Interviewer: The site on our target, large ribosomal subunit protein bL21, poses a mixed chemical problem: its strands expose nonpolar side chains, with charged and polar groups close by. A helical minibinder has to cover the first kind while accommodating the second.

The target sequence is MDKNIENKKFAIIKLAGTQLKVFEGKQYEVNKLDGKKGDTLEIKDVLLVSDGENTKLGTPLVEGSKVVLEITSQKKDDKIDVFKYKSKSRYRRSAGHRSLISRVSVKEIV

The starting binder is GVAELRRILGLMQRALRERDFDRVDEHHEDFLEALFALHQGVQGYPGRERRRIMREARRLLARVQALMRRARRLERNQ

Backbone model:
């Protein structure tokens, strides 16, 4: 059997308030998800799925499809940490934006 | 819109005639992106208009799917 067929499977999913185009085996950073490193999540909000030959477009969701993710890290975007250990904040206020980010790996697109 | 989907399908057809499978794949991705953009763009339309547009878009998608199945078969036989 020739192994010329690459895995071209991808999906467009709705996750964490955004729409993402994701490929099997790739990692993505998204807004914070509930869970801890190592947890798996099944995303059924699948808007489109394609396997390189066949494409299903949802109306609005593709029935029977799901994307299985693994949380690979739970990190805070903490750009101004140096100011946090000051005991008094009266002389300045840190204006840093705190974003909570999860990194996920796409384990499977069904 | 729909005209862009038709244009991209034409590019895919030309790429397949040339057996340029990499270009077929590139245009396929462009088609799916344009299709999804159209799908999102019509969500605010009256239901009759939305259904009319999406019926044509799905007809074009079926043609793309048939083209891709043929492309994959030809590529395997290369």
């Amino acid at each position: 059997m020739d192994k010329n067929i690459e895995n071209k499977k991808f999906a467009i999913i709705k996750l964490a308030g955004t729409q993402l185009k994701v490929f099997e085996g790739k990692q993505y950073e998204v807004n914070k998800l509930d869970g801890k490193k190592g947890d798996t999540l099944e995303i059924k909000d699948v808007l489109l799925v394609s396997d390189g030959e066949n494409t299903k477009l949802g109306t609005p969701l593709v029935e029977g499809s799901k994307v299985v993710l693994e949380i690979t890290s739970q990190k805070k975007d903490d750009k101004i940490d140096v100011f946090k250990y000051k005991s008094k904040s009266r002389y300045r206020r840190s204006a840093g934006h705190r974003s909570l980010i999860s990194r996920v790996s796409v384990k499977e697109i069904v | 819109g729909v005209a862009e989907l038709r244009r991209i399908l034409g590019l895919m057809q030309r790429a397949l005639r040339e057996r340029d499978f990499d270009r077929v794949d590139e245009h396929h991705e462009d088609f799916l992106e344009a299709l999804f953009a159209l799908h999102q763009g019509v969500q605010g339309y009256p239901g009759r208009e939305r259904r009319r547009i999406m019926r044509e878009a799905r007809r074009l998608l079926a043609r793309v799917q048939a083209l891709m199945r043929r492309a994959r078969r030809l590529e395997r036989n290369q």

What kind of evidence do we have?

Designer: Every structure here is a computed model of binder and target, and every binding outcome is a prediction from those models, not a measurement. Each trial is compared with the template, meaning the best design so far.

Interviewer: The first mutation is R58T, in the binder's third helix. What happens?

Designer: Computed binding goes down. Binder Arg58 only grazes target Leu57, Gly58 and Thr59, and the threonine variant cannot be placed reliably on the target. Such light contacts do not explain the loss.

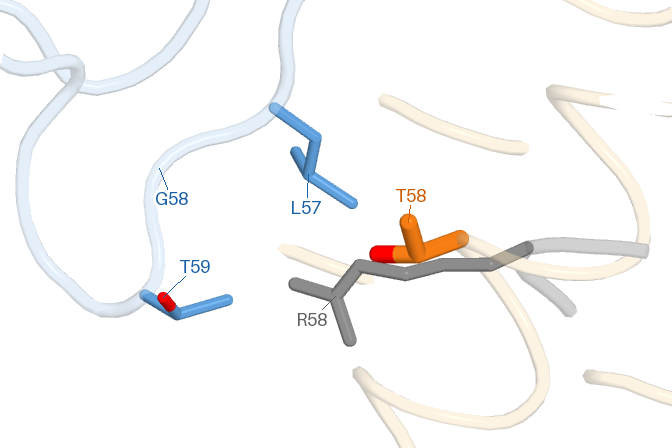
R58T near target Leu57, Gly58 and Thr59, with the old side chain in gray, the new one in orange and target residues in blue. These views use one predicted model apiece and draw its polar contacts as dashes; the text goes by what most predictions agree on, which may be fewer bonds.

Interviewer: What about F36R, in the second helix?

Designer: It is predicted to bind worse. Binder Phe36 rests against target Ile12, Gln19 and Leu47. Where arginine would sit is uncertain, but a charge is probably a poor match for this largely nonpolar patch.

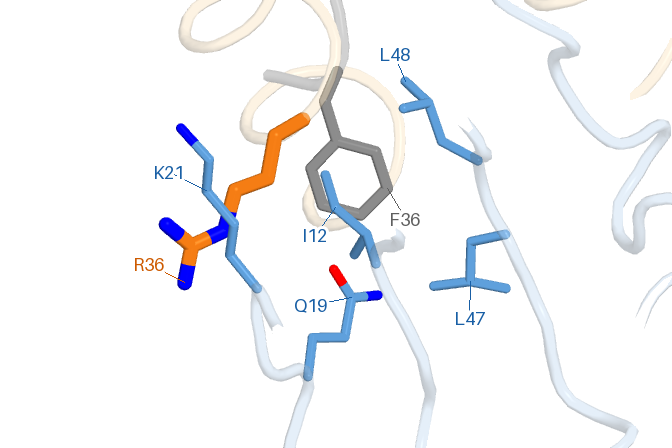
F36R with target Ile12, Gln19, Lys21, Leu47 and Leu48.

Interviewer: And R72L, toward the end of the third helix?

Designer: Predicted binding is reduced. Binder Arg72 lies against target Lys8 and Glu53. Leucine would remove a like charge beside the lysine, but may be less suited to such polar surroundings. That is an inference, since the variant has no dependable bound model.

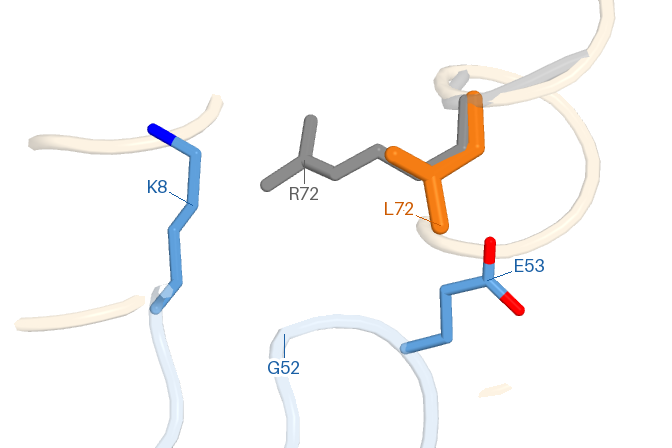
R72L, overlaid on the earlier design's pose, with target Lys8, Gly52 and Glu53.

Interviewer: Back at binder position 58, how does R58N fare?

Designer: It is predicted to destabilize the complex, and its placement is unclear. Threonine and asparagine both favor helices less than arginine does, and both remove a charge, so the cause may lie within the binder itself.

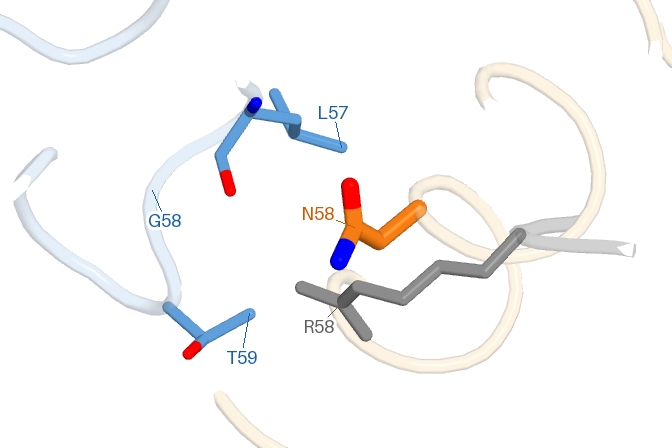
R58N beside target Leu57, Gly58 and Thr59.

Interviewer: What does H28W do in the second helix?

Designer: Computed binding goes down. Binder His28 sits against Gly52 in a target loop. The larger tryptophan ring may not fit so near the backbone, though the variant's model is too uncertain to show that.

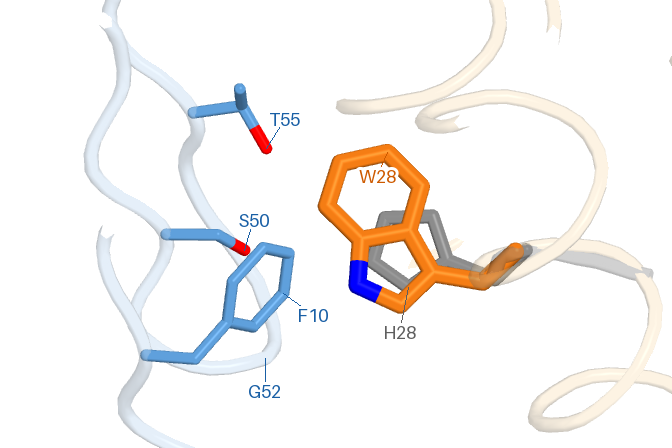
H28W, overlaid on the earlier design's pose, with target Phe10, Ser50, Gly52 and Thr55.

Interviewer: Suppose Q65H and M68S come together in the third helix?

Designer: The pair is predicted to bind worse, so the starting design remains the template. Binder Gln65 touches target Asn54 and hydrogen-bonds to the Thr55 backbone, while binder Met68 brushes target Gly52 and Glu53. Losing that bond could matter, but the new contacts are unresolved and neither mutation can be blamed alone.

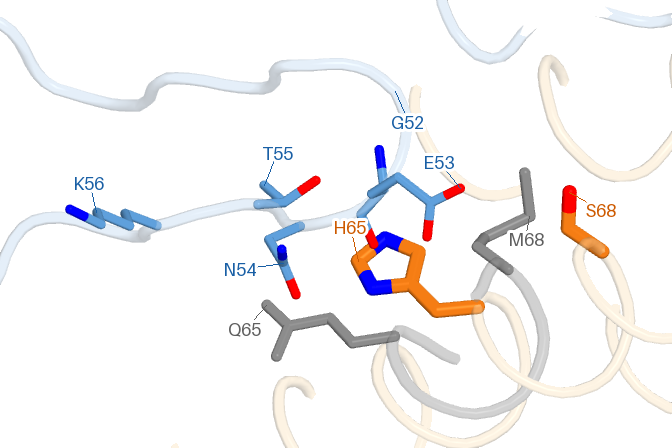
Q65H and M68S along target Gly52, Glu53, Asn54 and Thr55.

Interviewer: How about L32A, in the middle of the second helix?

Designer: Predicted binding is greatly improved, and this becomes the template. Binder Leu32 contacts target Phe10 and Thr55, whereas alanine contacts Phe10 and Leu48. Binder His28 also gains contact with target Glu53 and a hydrogen bond to Thr55, and binder Asp25 settles against target Lys8. The smaller side chain probably lets the helix seat more closely on the strands.

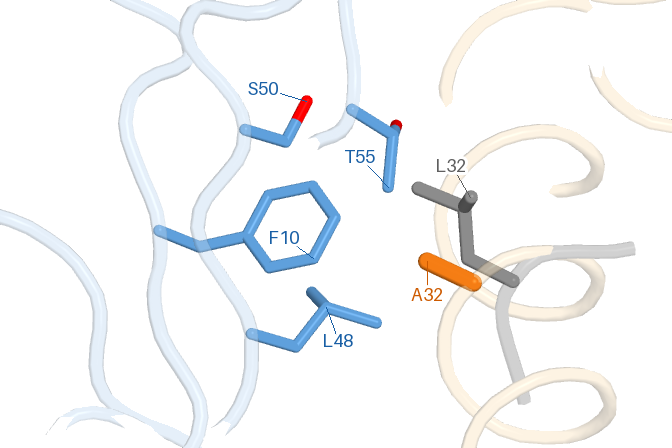
L32A facing target Phe10, Leu48, Ser50 and Thr55.

Interviewer: On that template, what comes of M68R?

Designer: Computed binding goes down sharply. Binder Met68 now leans on target Glu53, and arginine trades that for a hydrogen bond to the Gly52 backbone. Binder Arg72 gains a salt bridge with target Glu53, but binder Glu29 loses contact with target Phe23. The new polar contacts may not repay the lost packing and the cost of shedding water.

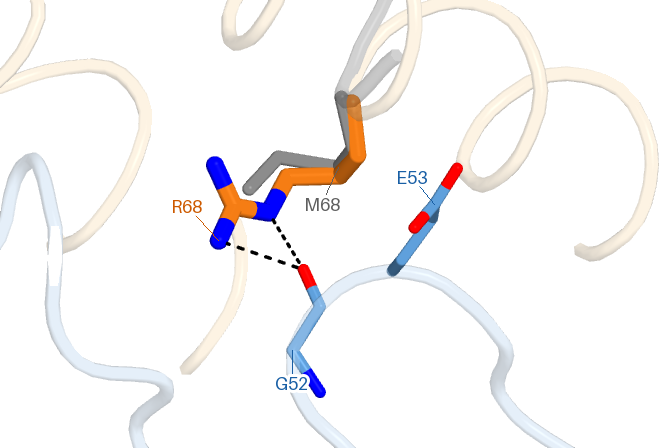
M68R next to target Gly52 and Glu53.

Interviewer: And D25Q, early in the second helix?

Designer: That variant is predicted to bind worse. Binder Asp25 forms a salt bridge with target Lys8. Glutamine still touches the lysine but is neutral, which suggests that the charge is what counts.

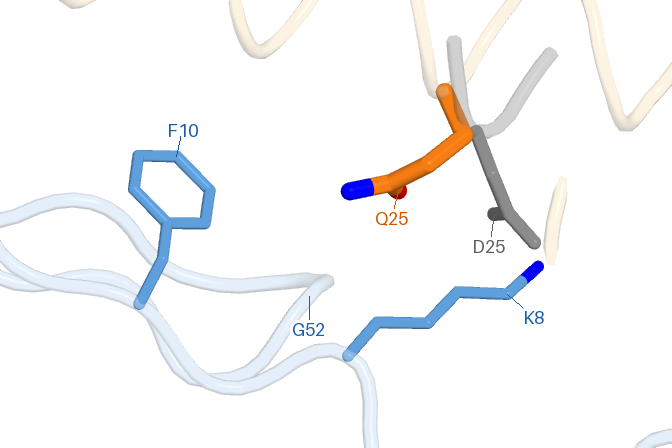
D25Q with target Lys8, Phe10 and Gly52.

Interviewer: What is the result of H39Y, in the second helix, combined with Q65N?

Designer: Together they are predicted to stabilize the complex, and both enter the template. Binder His39 contacts target Leu57, and tyrosine reaches Thr59 as well. Binder Gln65 by now touches only target Asn54; the shorter asparagine keeps that contact and restores the hydrogen bond to the Thr55 backbone. Binder Glu75 also gains a salt bridge with target Lys8. Either mutation, or both, could be responsible.

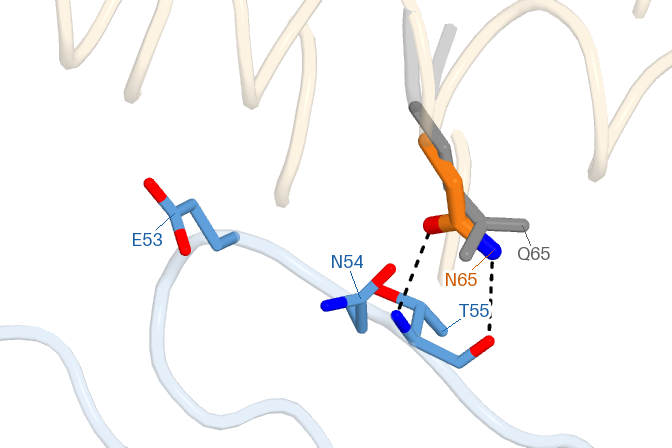
Q65N beside target Glu53, Asn54 and Thr55.

Interviewer: How does D25Q behave in this new background?

Designer: Predicted binding is again reduced. The salt bridge to target Lys8 disappears, and glutamine merely skims Lys8, Phe10 and Gly52. Having Glu75 on the binder apparently does not make its Asp25 dispensable.

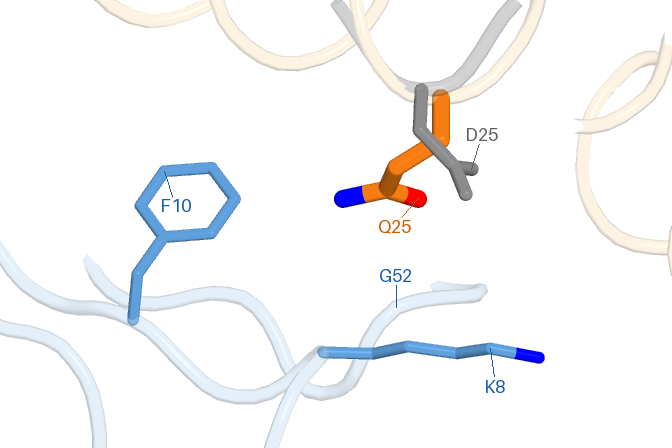
D25Q near target Lys8, Phe10 and Gly52.

Interviewer: What about F36L?

Designer: Computed binding goes up by a wide margin, and leucine joins the template. It keeps the phenylalanine's contacts with target Ile12 and Leu47, but touches Leu57 instead of polar Gln19. Binder Tyr39 also reaches target Pro60. A compact aliphatic side chain seems to nest among these residues better than a broad ring.

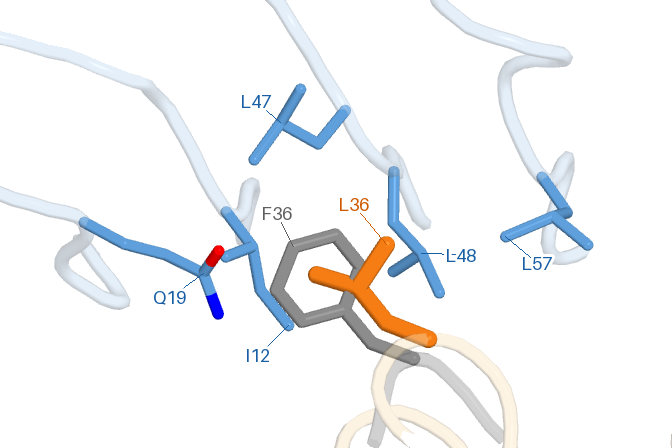
F36L among target Ile12, Gln19, Leu47 and Leu57.

Interviewer: And L36F together with M54R, in the third helix?

Designer: That combination is predicted to bind far worse. Phenylalanine gives up target Leu57 for Gln19. Binder Met54 has only a glancing contact with target Leu57, and arginine makes no lasting one. Binder His28 gains target Gly52, but binder Tyr39 loses target Thr59 and Pro60, and binder Glu29 loses its salt bridge to target Lys21. The previous trial points to the reversal as a likely cause, leaving the effect of M54R unknown.

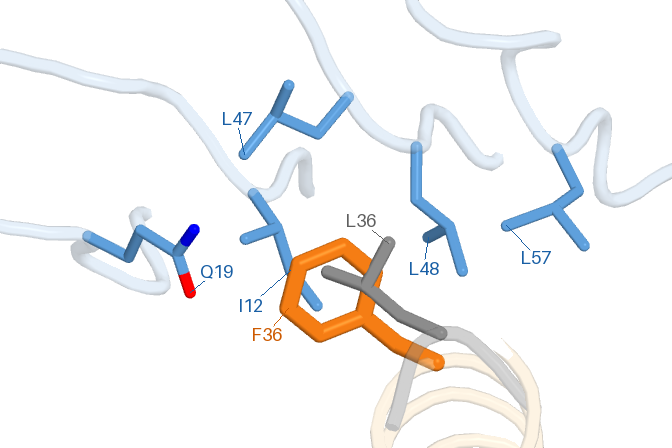
L36F among target Ile12, Gln19, Leu47 and Leu57.

Interviewer: How does R50K, early in the third helix, turn out?

Designer: Predicted binding is essentially unchanged. Neither side chain keeps in touch with the target, and the charge is conserved. The template retains Arg50.

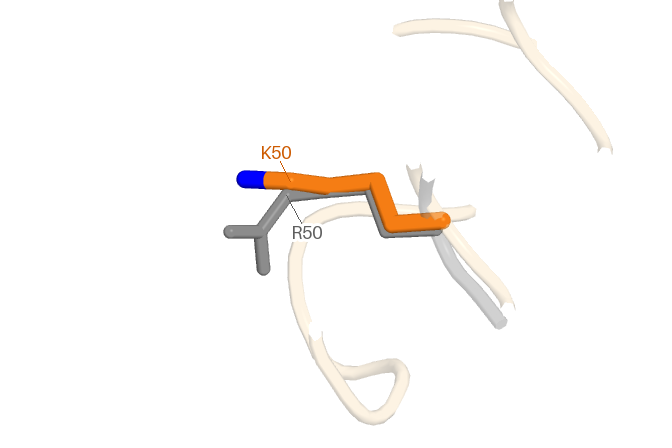
R50K, with no target residue near enough to be drawn.

Interviewer: And E33D, in the second helix?

Designer: Computed binding holds about level, so binder Glu33 stays. Either acid forms a salt bridge with target Lys21. Binder Glu29 loses contact with target Phe10, and binder Leu36 with target Leu57, at no evident cost.

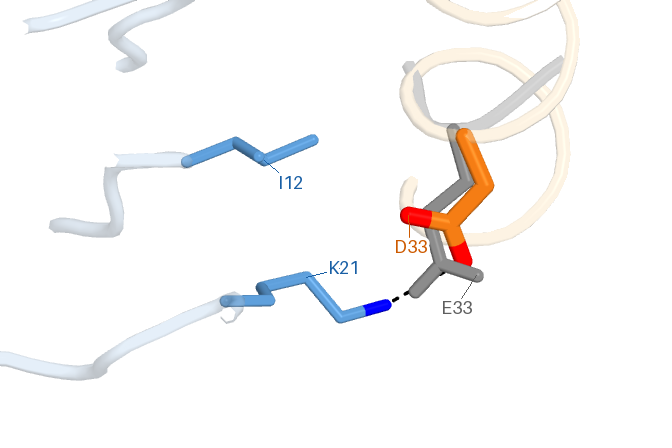
E33D with target Ile12 and Lys21.

Interviewer: What does L36Y do?

Designer: It is predicted to destabilize the complex severely. Tyrosine hydrogen-bonds to target Gln19 and still touches Leu47, but loses leucine's contacts with Ile12 and Leu57. As with phenylalanine, the ring appears to fit less well, and the hydrogen bond does not seem to compensate.

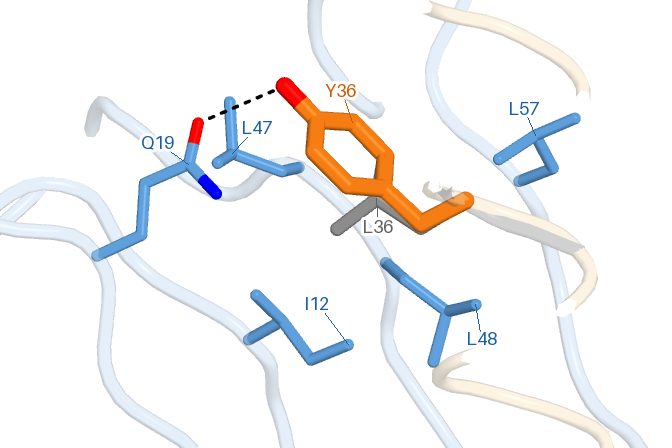
L36Y among target Ile12, Gln19, Leu47 and Leu57.

Interviewer: Which design ranks highest overall?

Designer: The one carrying L32A, F36L, H39Y and Q65N, which is predicted to bind far better than the start and has a confidently modeled interface.

Its sequence is GVAELRRILGLMQRALRERDFDRVDEHHEDFAEALLALYQGVQGYPGRERRRIMREARRLLARVNALMRRARRLERNQ

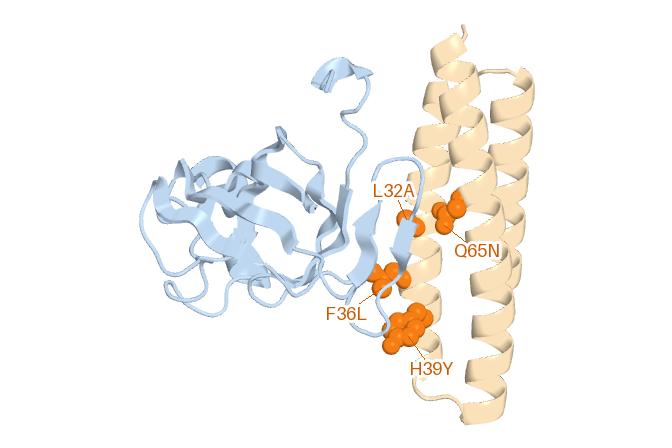
The whole final complex, with the target in pale blue, the binder in pale orange and side chains that differ from the start as orange spheres.

Interviewer: So what does this target want from a binder?

Designer: The predictions favor a closely fitting nonpolar center on the binder's second helix: small Ala32 against target Phe10 and Leu48, and aliphatic Leu36 against target Ile12, Leu47 and Leu57. Binder Leu35 and Tyr39 also cover target Leu57, while binder Asn65 offers an amide to the target's Thr55 backbone, although the tyrosine and asparagine are supported only as a pair.

Around that center, they favor binder acids facing target lysines: Asp25 for Lys8, and either acid at position 33 for Lys21. They also favor keeping binder His28, Arg58, Met68 and Arg72 over the replacements tried. They argue against leucine's bulk at binder position 32, an aromatic ring or positive charge at 36, and trading packing for a new hydrogen bond at 36 or 68.